The starting design is a 69-residue minibinder that rests its first and third helices against a late competence development ComFB family protein from Cyanobacteriota. All structures and binding effects here are predicted by computation, with no experimental measurements behind them.

Target sequence: MDLYLNALESLVAQEVERQLQNLPPALVAYINSAQAIAYALNRLPPLYATSEEGWNKQQQKAKTQLAQQIESAVKSGLNAVLQNPLKPSTPLQLPPQTAEKYDRQILVNCPQYASVQLWP

Starting binder: SSSDADEKEYKEAIEILKEILKEVKEGKIAKSSASAKKALEKALKIVENSNSPEDVRYVIANIIALLLA

Co-folded model of the target and the binder:
Amino acid sequence: MDLYLNALESLVAQEVERQLQNLPPALVAYINSAQAIAYALNRLPPLYATSEEGWNKQQQKAKTQLAQQIESAVKSGLNAVLQNPLKPSTPLQLPPQTAEKYDRQILVNCPQYASVQLWP
Amino acid sequence: SSSDADEKEYKEAIEILKEILKEVKEGKIAKSSASAKKALEKALKIVENSNSPEDVRYVIANIIALLLA
């Protein structure tokens, strides 16, 4: 399966780190960053790409045109996560056969996923 | 068991809140204020008097939200 990626994923993750950078590290561990990232991505325009050239173009568009929207969406996502700390959830798991194939293809073919651990 | 995990969570939360309060009193947290100090003191009292891991999670979440504001 050819790759298709939302170019905002890395930028949203970086903004979450930036907004948390002055928080004492012991408190950062209490924040579910994946939930904040997903919340923010769902409130931003989708910027999917299927090529290296398209991905770079969408990254530049996001950095120049969406910086304030990304900041606001991340702030809203962190607030939403903090207002619902008791909601139980089961983390996502890929099906074993699909997860193995998807992981190998993503990690080999996409440098941005080299820093992301998809499973333990 | 789950009761042991909850007891550990309580003890860890108390120690975290005490350390953060000490850092606020010493002026080591850049965005702390008098209202943050009061909120931390109240949060510590709530956690020390609570038997509920839900209360601990709410207290920690409220302190994080205050420090991010």
């Amino acid at each position: 399966m050819d790759l298709y990626l939302n170019a905002l994923e890395s930028l949203v993750a970086q903004e979450v780190e930036r907004q948390l950078q002055n928080l004492p590290p012991a408190l950062v561990a209490y924040i579910n960053s994946a939930q904040a990232i997903a919340y923010a991505l769902n409130r931003l325009p989708p910027l999917y790409a299927t090529s290296e050239e398209g991905w770079n173009k969408q990254q530049q568009k996001a950095k120049t045109q969406l910086a304030q929207q990304i900041e606001s969406a991340v702030k809203s996502g962190l607030n939403a996560v903090l207002q619902n700390p008791l909601k139980p959830s089961t983390p996502l798991q890929l099906p074993p056969q699909t997860a193995e194939k998807y992981d190998r293809q993503i990690l080999v073919n996409c440098p941005q996923y080299a820093s992301v651990q998809l499973w333990p | 068991s789950s009761s042991d995990a909850d007891e550990k969570e309580y003890k860890e939360a108390i120690e975290i809140l005490k350390e953060i309060l000490k850092e606020v009193k010493e002026g080591k947290i850049a965005k702390s204020s008098a209202s943050a100090k009061k909120a931390l003191e109240k949060a510590l009292k709530i956690v020390e008097n609570s038997n509920s891991p839900e209360d601990v999670r709410y207290v920690i979440a409220n302190i994080i939200a205050l420090l991010l504001a």

On the binder's helix 1, I16 lies against target A26 and Y30, and I20 against target L27, while I29 in a binder loop meets target P24. On helix 3, I64 nestles among target L23, L27, I31 and L82. Binder I60, L67 and L68 touch target Y30, L23 and L20, respectively. Binder A61 sits against target L82 and P85, and binder E54, R57 and Y58 reach the target's P85–L86 stretch.

Each candidate makes swaps in the incumbent, the best binder so far, and is compared with it.

## Positions 16 and 23

What does I16->T/E23->M do to the starting design?

It is predicted to be beneficial and becomes the incumbent. On helix 1, the smaller T16 keeps target A26 but lets go of Y30. E23 had no lasting contact, whereas M23 lies against target P24. A flexible, nonpolar methionine suits a proline ring and may explain the gain, though neither swap is tested alone.

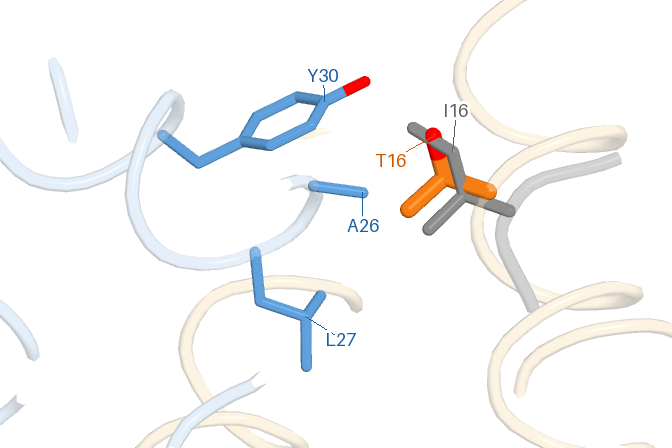
I16->T beside target A26, L27 and Y30, with the old side chain gray, the new one orange and target residues blue. These views use one predicted model apiece and draw its polar contacts as dashes; the text follows the consensus of the predictions, so the two can differ.

## Positions 20 and 60

How does I20->Y/I60->Q compare?

Predicted binding is far weaker. In the incumbent, I20 touches target P24 and L27, and I60 touches target Y30; the candidate has no reliable placement. Tyrosine may be too bulky for the first site and glutamine too polar for the second, but their effects cannot be separated.

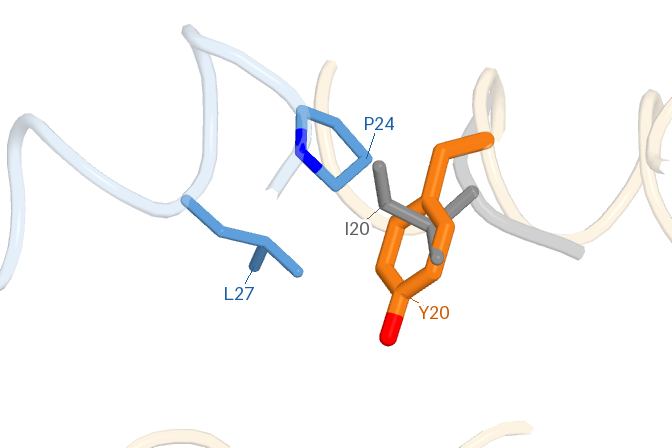
I20->Y near target P24 and L27, with the candidate laid onto the earlier pose.

## Positions 13 and 20

What follows from A13->F/I20->M on helix 1?

The result is a large predicted loss. Binder A13 only grazes target Y30, and I20 rests on target P24 and L27, but the candidate cannot be positioned with confidence. Both new side chains are nonpolar, which suggests trouble with shape: a ring replaces a methyl group, and a long chain replaces a compact branch.

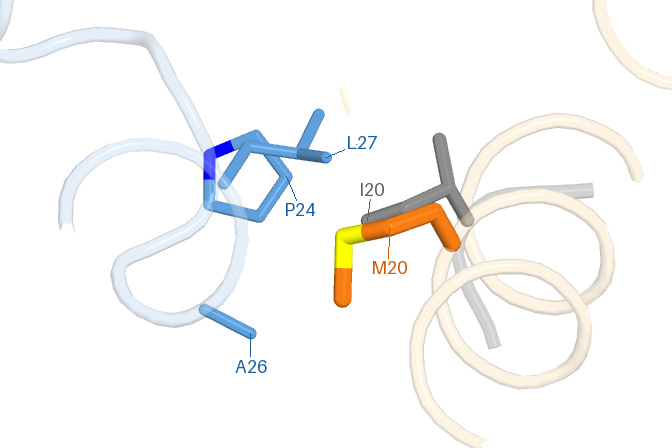
I20->M with target P24, A26 and L27.

## Positions 19 and 29

Where does E19->Q/I29->T rank?

It ranks lower. Q19 loses the faint touch that binder E19 made with target A26, and T29 loses the loop's contact with target P24. Binder M23 also leaves P24, although binder R57 picks up target Y30. Uncovering the proline is a plausible cost, since threonine offers less nonpolar surface than isoleucine.

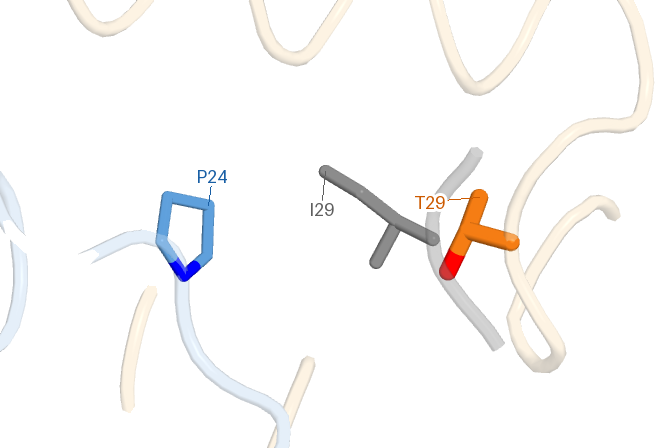
I29->T beside target P24.

## Positions 13 and 20 again

How does the binder respond to A13->W/I20->Q?

It is predicted to bind much worse. No dependable pose emerges, so new contacts cannot be read. Tryptophan may crowd target Y30, which alanine just brushed, while glutamine brings a polar amide to the nonpolar target P24 and L27. Either could be responsible.

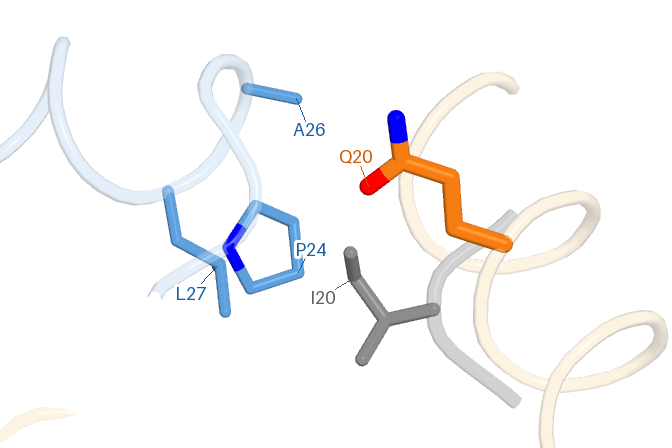
I20->Q near target P24, A26 and L27, with the candidate laid onto the earlier pose.

## Positions 60 and 65

What happens with I60->Q/A65->V on helix 3?

The pair is predicted to be strongly deleterious, and its placement is uncertain. Binder I60 had covered target Y30, and A65 had skimmed target L82. Both candidates carrying Q60 fare badly, hinting that the tyrosine prefers a nonpolar neighbor. However, valine is a poor helix former and may contribute here.

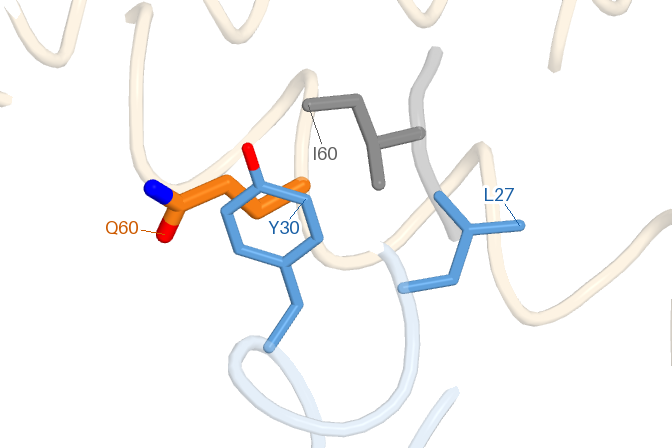
I60->Q with target L27 and Y30.

## Positions 58 and 65

What is the effect of Y58->R/A65->L?

Predicted binding is stronger, and this candidate takes over as incumbent. Y58 lay against target P85, while R58 only brushes target Q83 and P85. L65 goes beyond alanine's light touch to settle against target N79 and L82. Leucine favors helices and has the reach to fill this space, making it the likelier contributor, although the swaps come together.

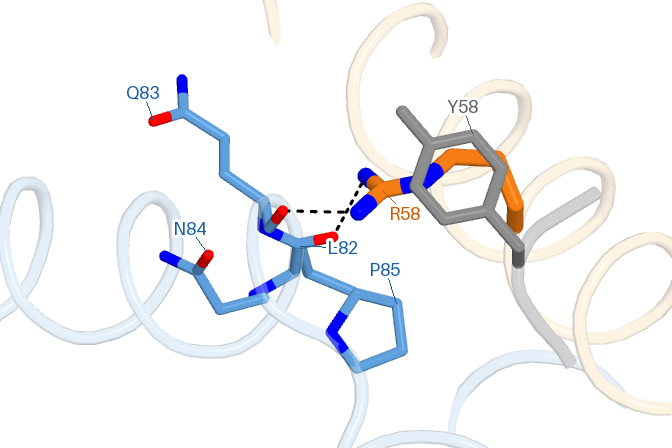
Y58->R alongside target L82, Q83, N84 and P85.

## Positions 20 and 32

How does I20->T/S32->D fare?

It ranks far lower and adopts a different pose. T20 holds neither target P24 nor L27, both of which isoleucine touched. Binder loop position 32 makes no persistent contact before or after. A hydroxyl may suit the nonpolar patch poorly, though an indirect effect of the aspartate remains possible.

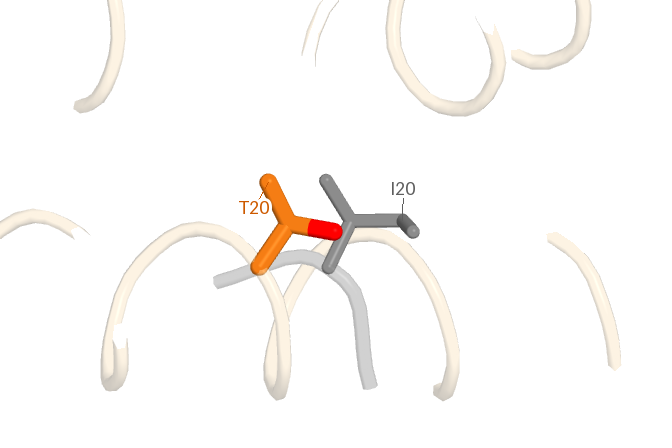
I20->T with the old binder laid onto the new pose, and no target residue near enough to draw.

## Positions 6 and 20

What comes of D6->L/I20->V?

This is a predicted gain, and both swaps enter the incumbent. V20 keeps target P24 and L27, while binder position 6 stays out of contact with either side chain. Valine resembles threonine in shape but is wholly nonpolar, and unlike tyrosine, methionine or glutamine it is short. That suggests a preference for a compact hydrophobic residue, but the contacts do not explain the gain over isoleucine, and L6 may share in it.

In this incumbent, binder R58 hydrogen bonds to the backbone of target L82 and Q83. Binder A13 makes a backbone hydrogen bond to target Y30, and T16 touches target A26, L27 and Y30.

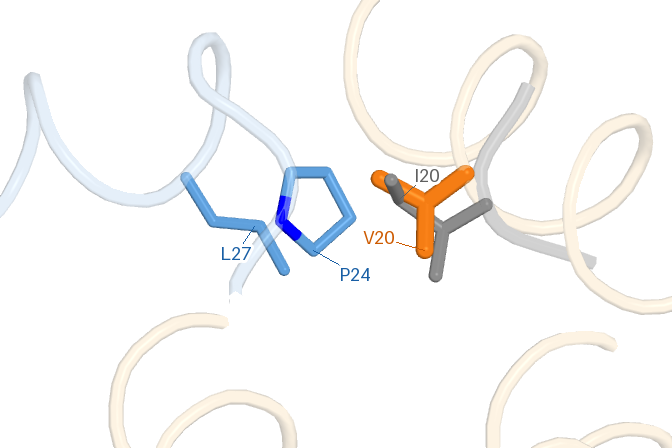
I20->V with target P24 and L27.

## Positions 13 and 68

What does A13->Y/L68->Q bring?

It brings a large predicted loss. Y13 lies against target Y30, L82 and P85 and hydrogen bonds to the L82 backbone. Q68 trades leucine's contact with target L20 for a hydrogen bond to target Q19 and a contact with target K75. The pose shifts: binder Y10 gains target L86, but M23 leaves target P24 and R58 loses its backbone hydrogen bonds. The new contacts apparently fail to repay those displaced.

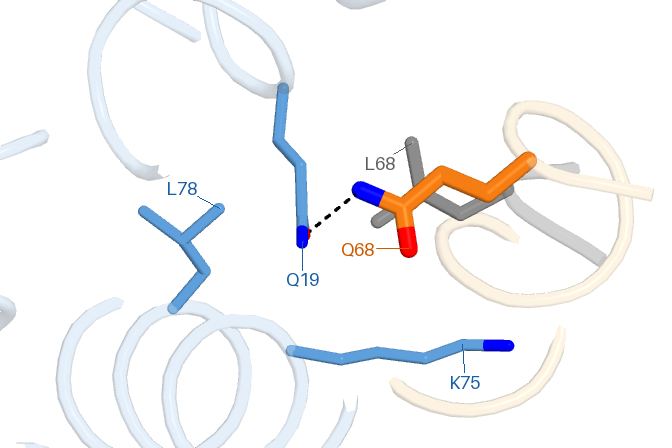
L68->Q near target Q19, K75 and L78, with the old binder laid onto the new pose.

## Positions 11 and 60

Does K11->R/I60->M change the ranking?

It is predicted to be neutral, so the incumbent stays. Binder position 11 has no regular target contact either way, and M60 covers target Y30 as isoleucine did. Set beside the glutamine candidates, this suggests that nonpolar character matters more at position 60 than exact shape.

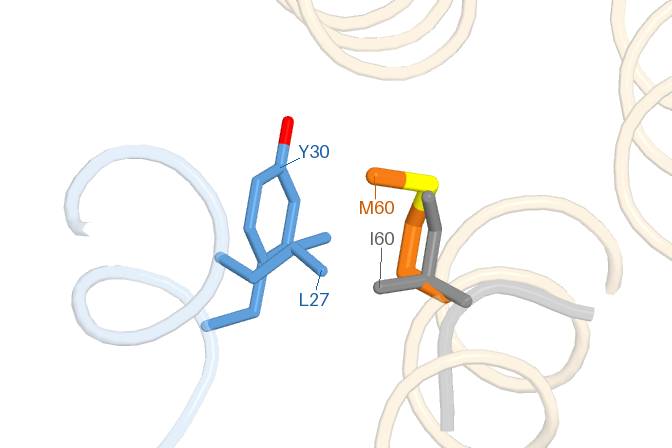
I60->M with target L27 and Y30.

## Positions 23 and 61

How does M23->Y/A61->I turn out?

The candidate is predicted to bind far worse. Y23 keeps target P24 and adds P25. On helix 3, I61 keeps target L82 but loses P85, and binder R58's backbone hydrogen bonds disappear. The larger residue at 61 may prop the helix away from the target, though the tyrosine cannot be excluded as a cause.

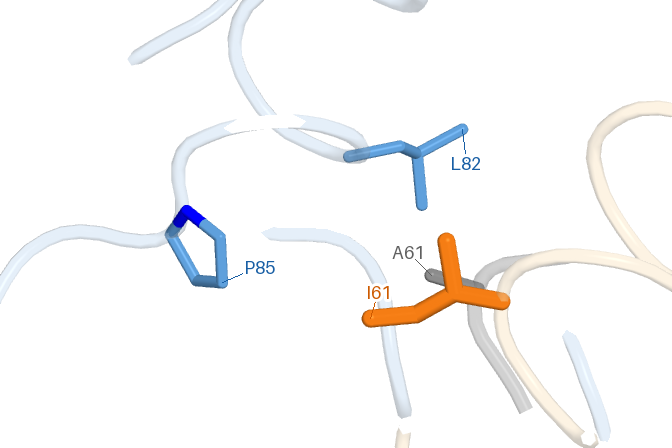
I61 replacing A61 beside target L82 and P85.

## Positions 58 and 67

What is the outcome of R58->V/L67->F?

Predicted binding is much weaker, with the binder in a different pose. Valine cannot make arginine's side-chain hydrogen bonds to target L82 and Q83, and V58 ends up against target Y30. F67 has no sustained contact, whereas leucine met target L23. Losing holds at two separate points along helix 3 may explain the move.

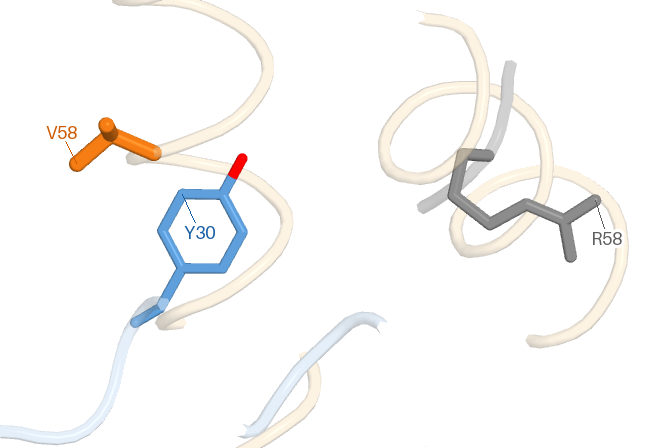
R58->V near target Y30, with the old binder laid onto the new pose.

## Positions 61 and 67

What happens under A61->E/L67->R?

The swaps are predicted to be highly deleterious, and no trustworthy pose results. Binder A61 faced target L82 and P85, and L67 faced target L23. Both sites are nonpolar, so burying charges there would probably be costly. Glutamate, like isoleucine, may also be too large for position 61.

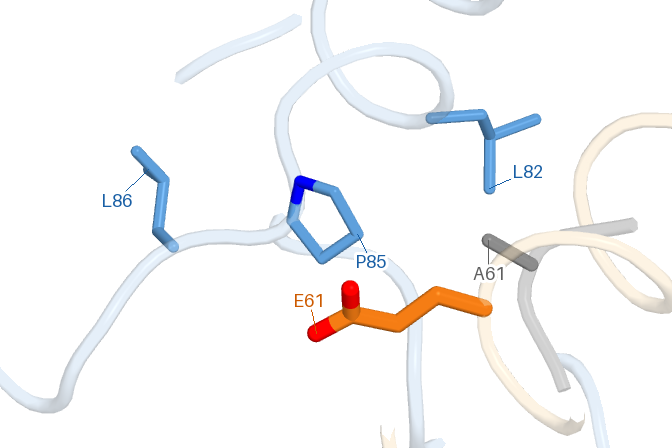
A61->E near target L82, P85 and L86, with the candidate laid onto the earlier pose.

## Positions 16 and 58

How does T16->W/R58->W rank?

It ranks much lower, and its position on the target is unresolved. T16 fitted against target A26, L27 and Y30, where tryptophan may lack room. At 58, a rigid ring is unlikely to reproduce arginine's hydrogen bonds to the target backbone. The loss cannot be assigned to either alone.

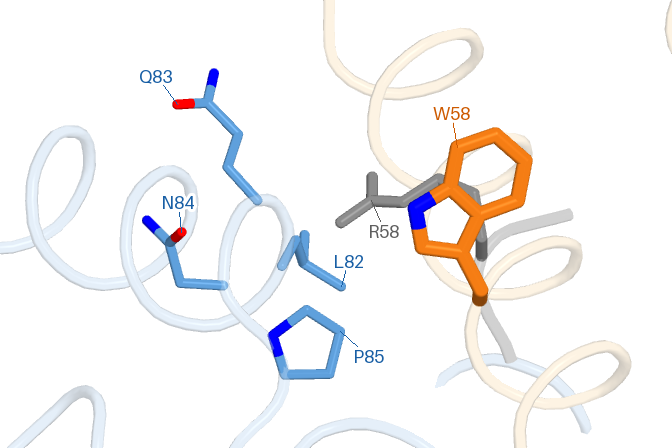
R58->W alongside target L82, Q83, N84 and P85.

## Positions 11 and 15

What difference does K11->R/E15->A make?

Predicted binding is essentially unchanged, and the incumbent is retained. Neither helix 1 position keeps up a contact with the target before or after, which probably explains the tolerance.

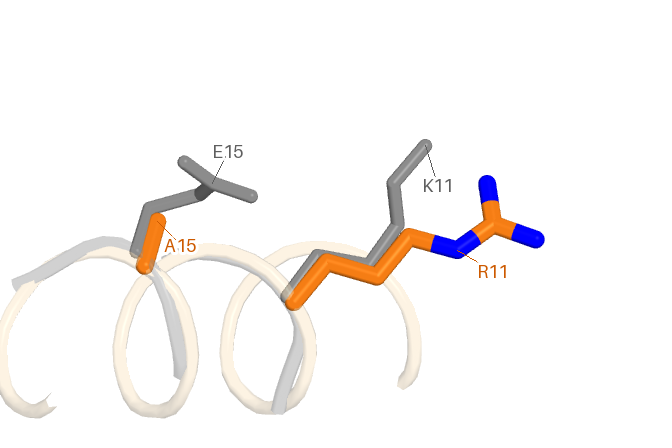
K11->R/E15->A, with no target residue near enough to draw.

## What the target favors

The best design is the incumbent formed by D6->L/I20->V. Altogether it carries D6->L/I16->T/I20->V/E23->M/Y58->R/A65->L, ranks far higher than the start and has a confidently predicted interface.

Final binder: SSSDALEKEYKEAIETLKEVLKMVKEGKIAKSSASAKKALEKALKIVENSNSPEDVRRVIANIILLLLA

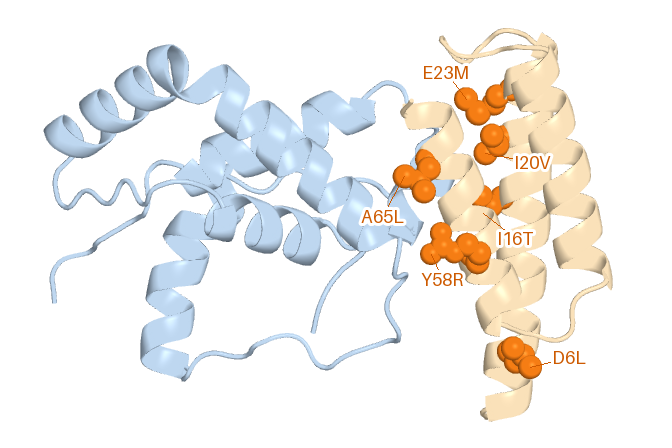
The final complex, with the target pale blue, the binder pale orange and side chains that differ from the start as orange spheres.

The predictions favor a mostly nonpolar binder face with closely fitted side chains. Because the swaps came in pairs, each preference is an inference. On helix 1, small A13 and T16 suit the surface around target Y30, and a compact hydrophobic residue at 20 covers target P24 and L27. Binder M23 and loop residue I29 add nonpolar cover for P24.

On helix 3, I64, which was never varied, sits centrally among target L23, L27, I31 and L82. Isoleucine or methionine at 60 covers target Y30, and alanine at 61 fits against target L82 and P85. Leucines at 65, 67 and 68 meet target N79 and L82, L23, and L20, respectively. Arginine at 58 supplies hydrogen bonds to the target backbone at L82 and Q83.

The predictions argue against aromatic bulk at binder 13 and 16, long or polar side chains at 20, enlargement at 61, and polar or charged residues at 29, 60, 67 and 68. They also favor keeping R58's hydrogen bonds, while binder positions 11 and 15 appear to leave some freedom.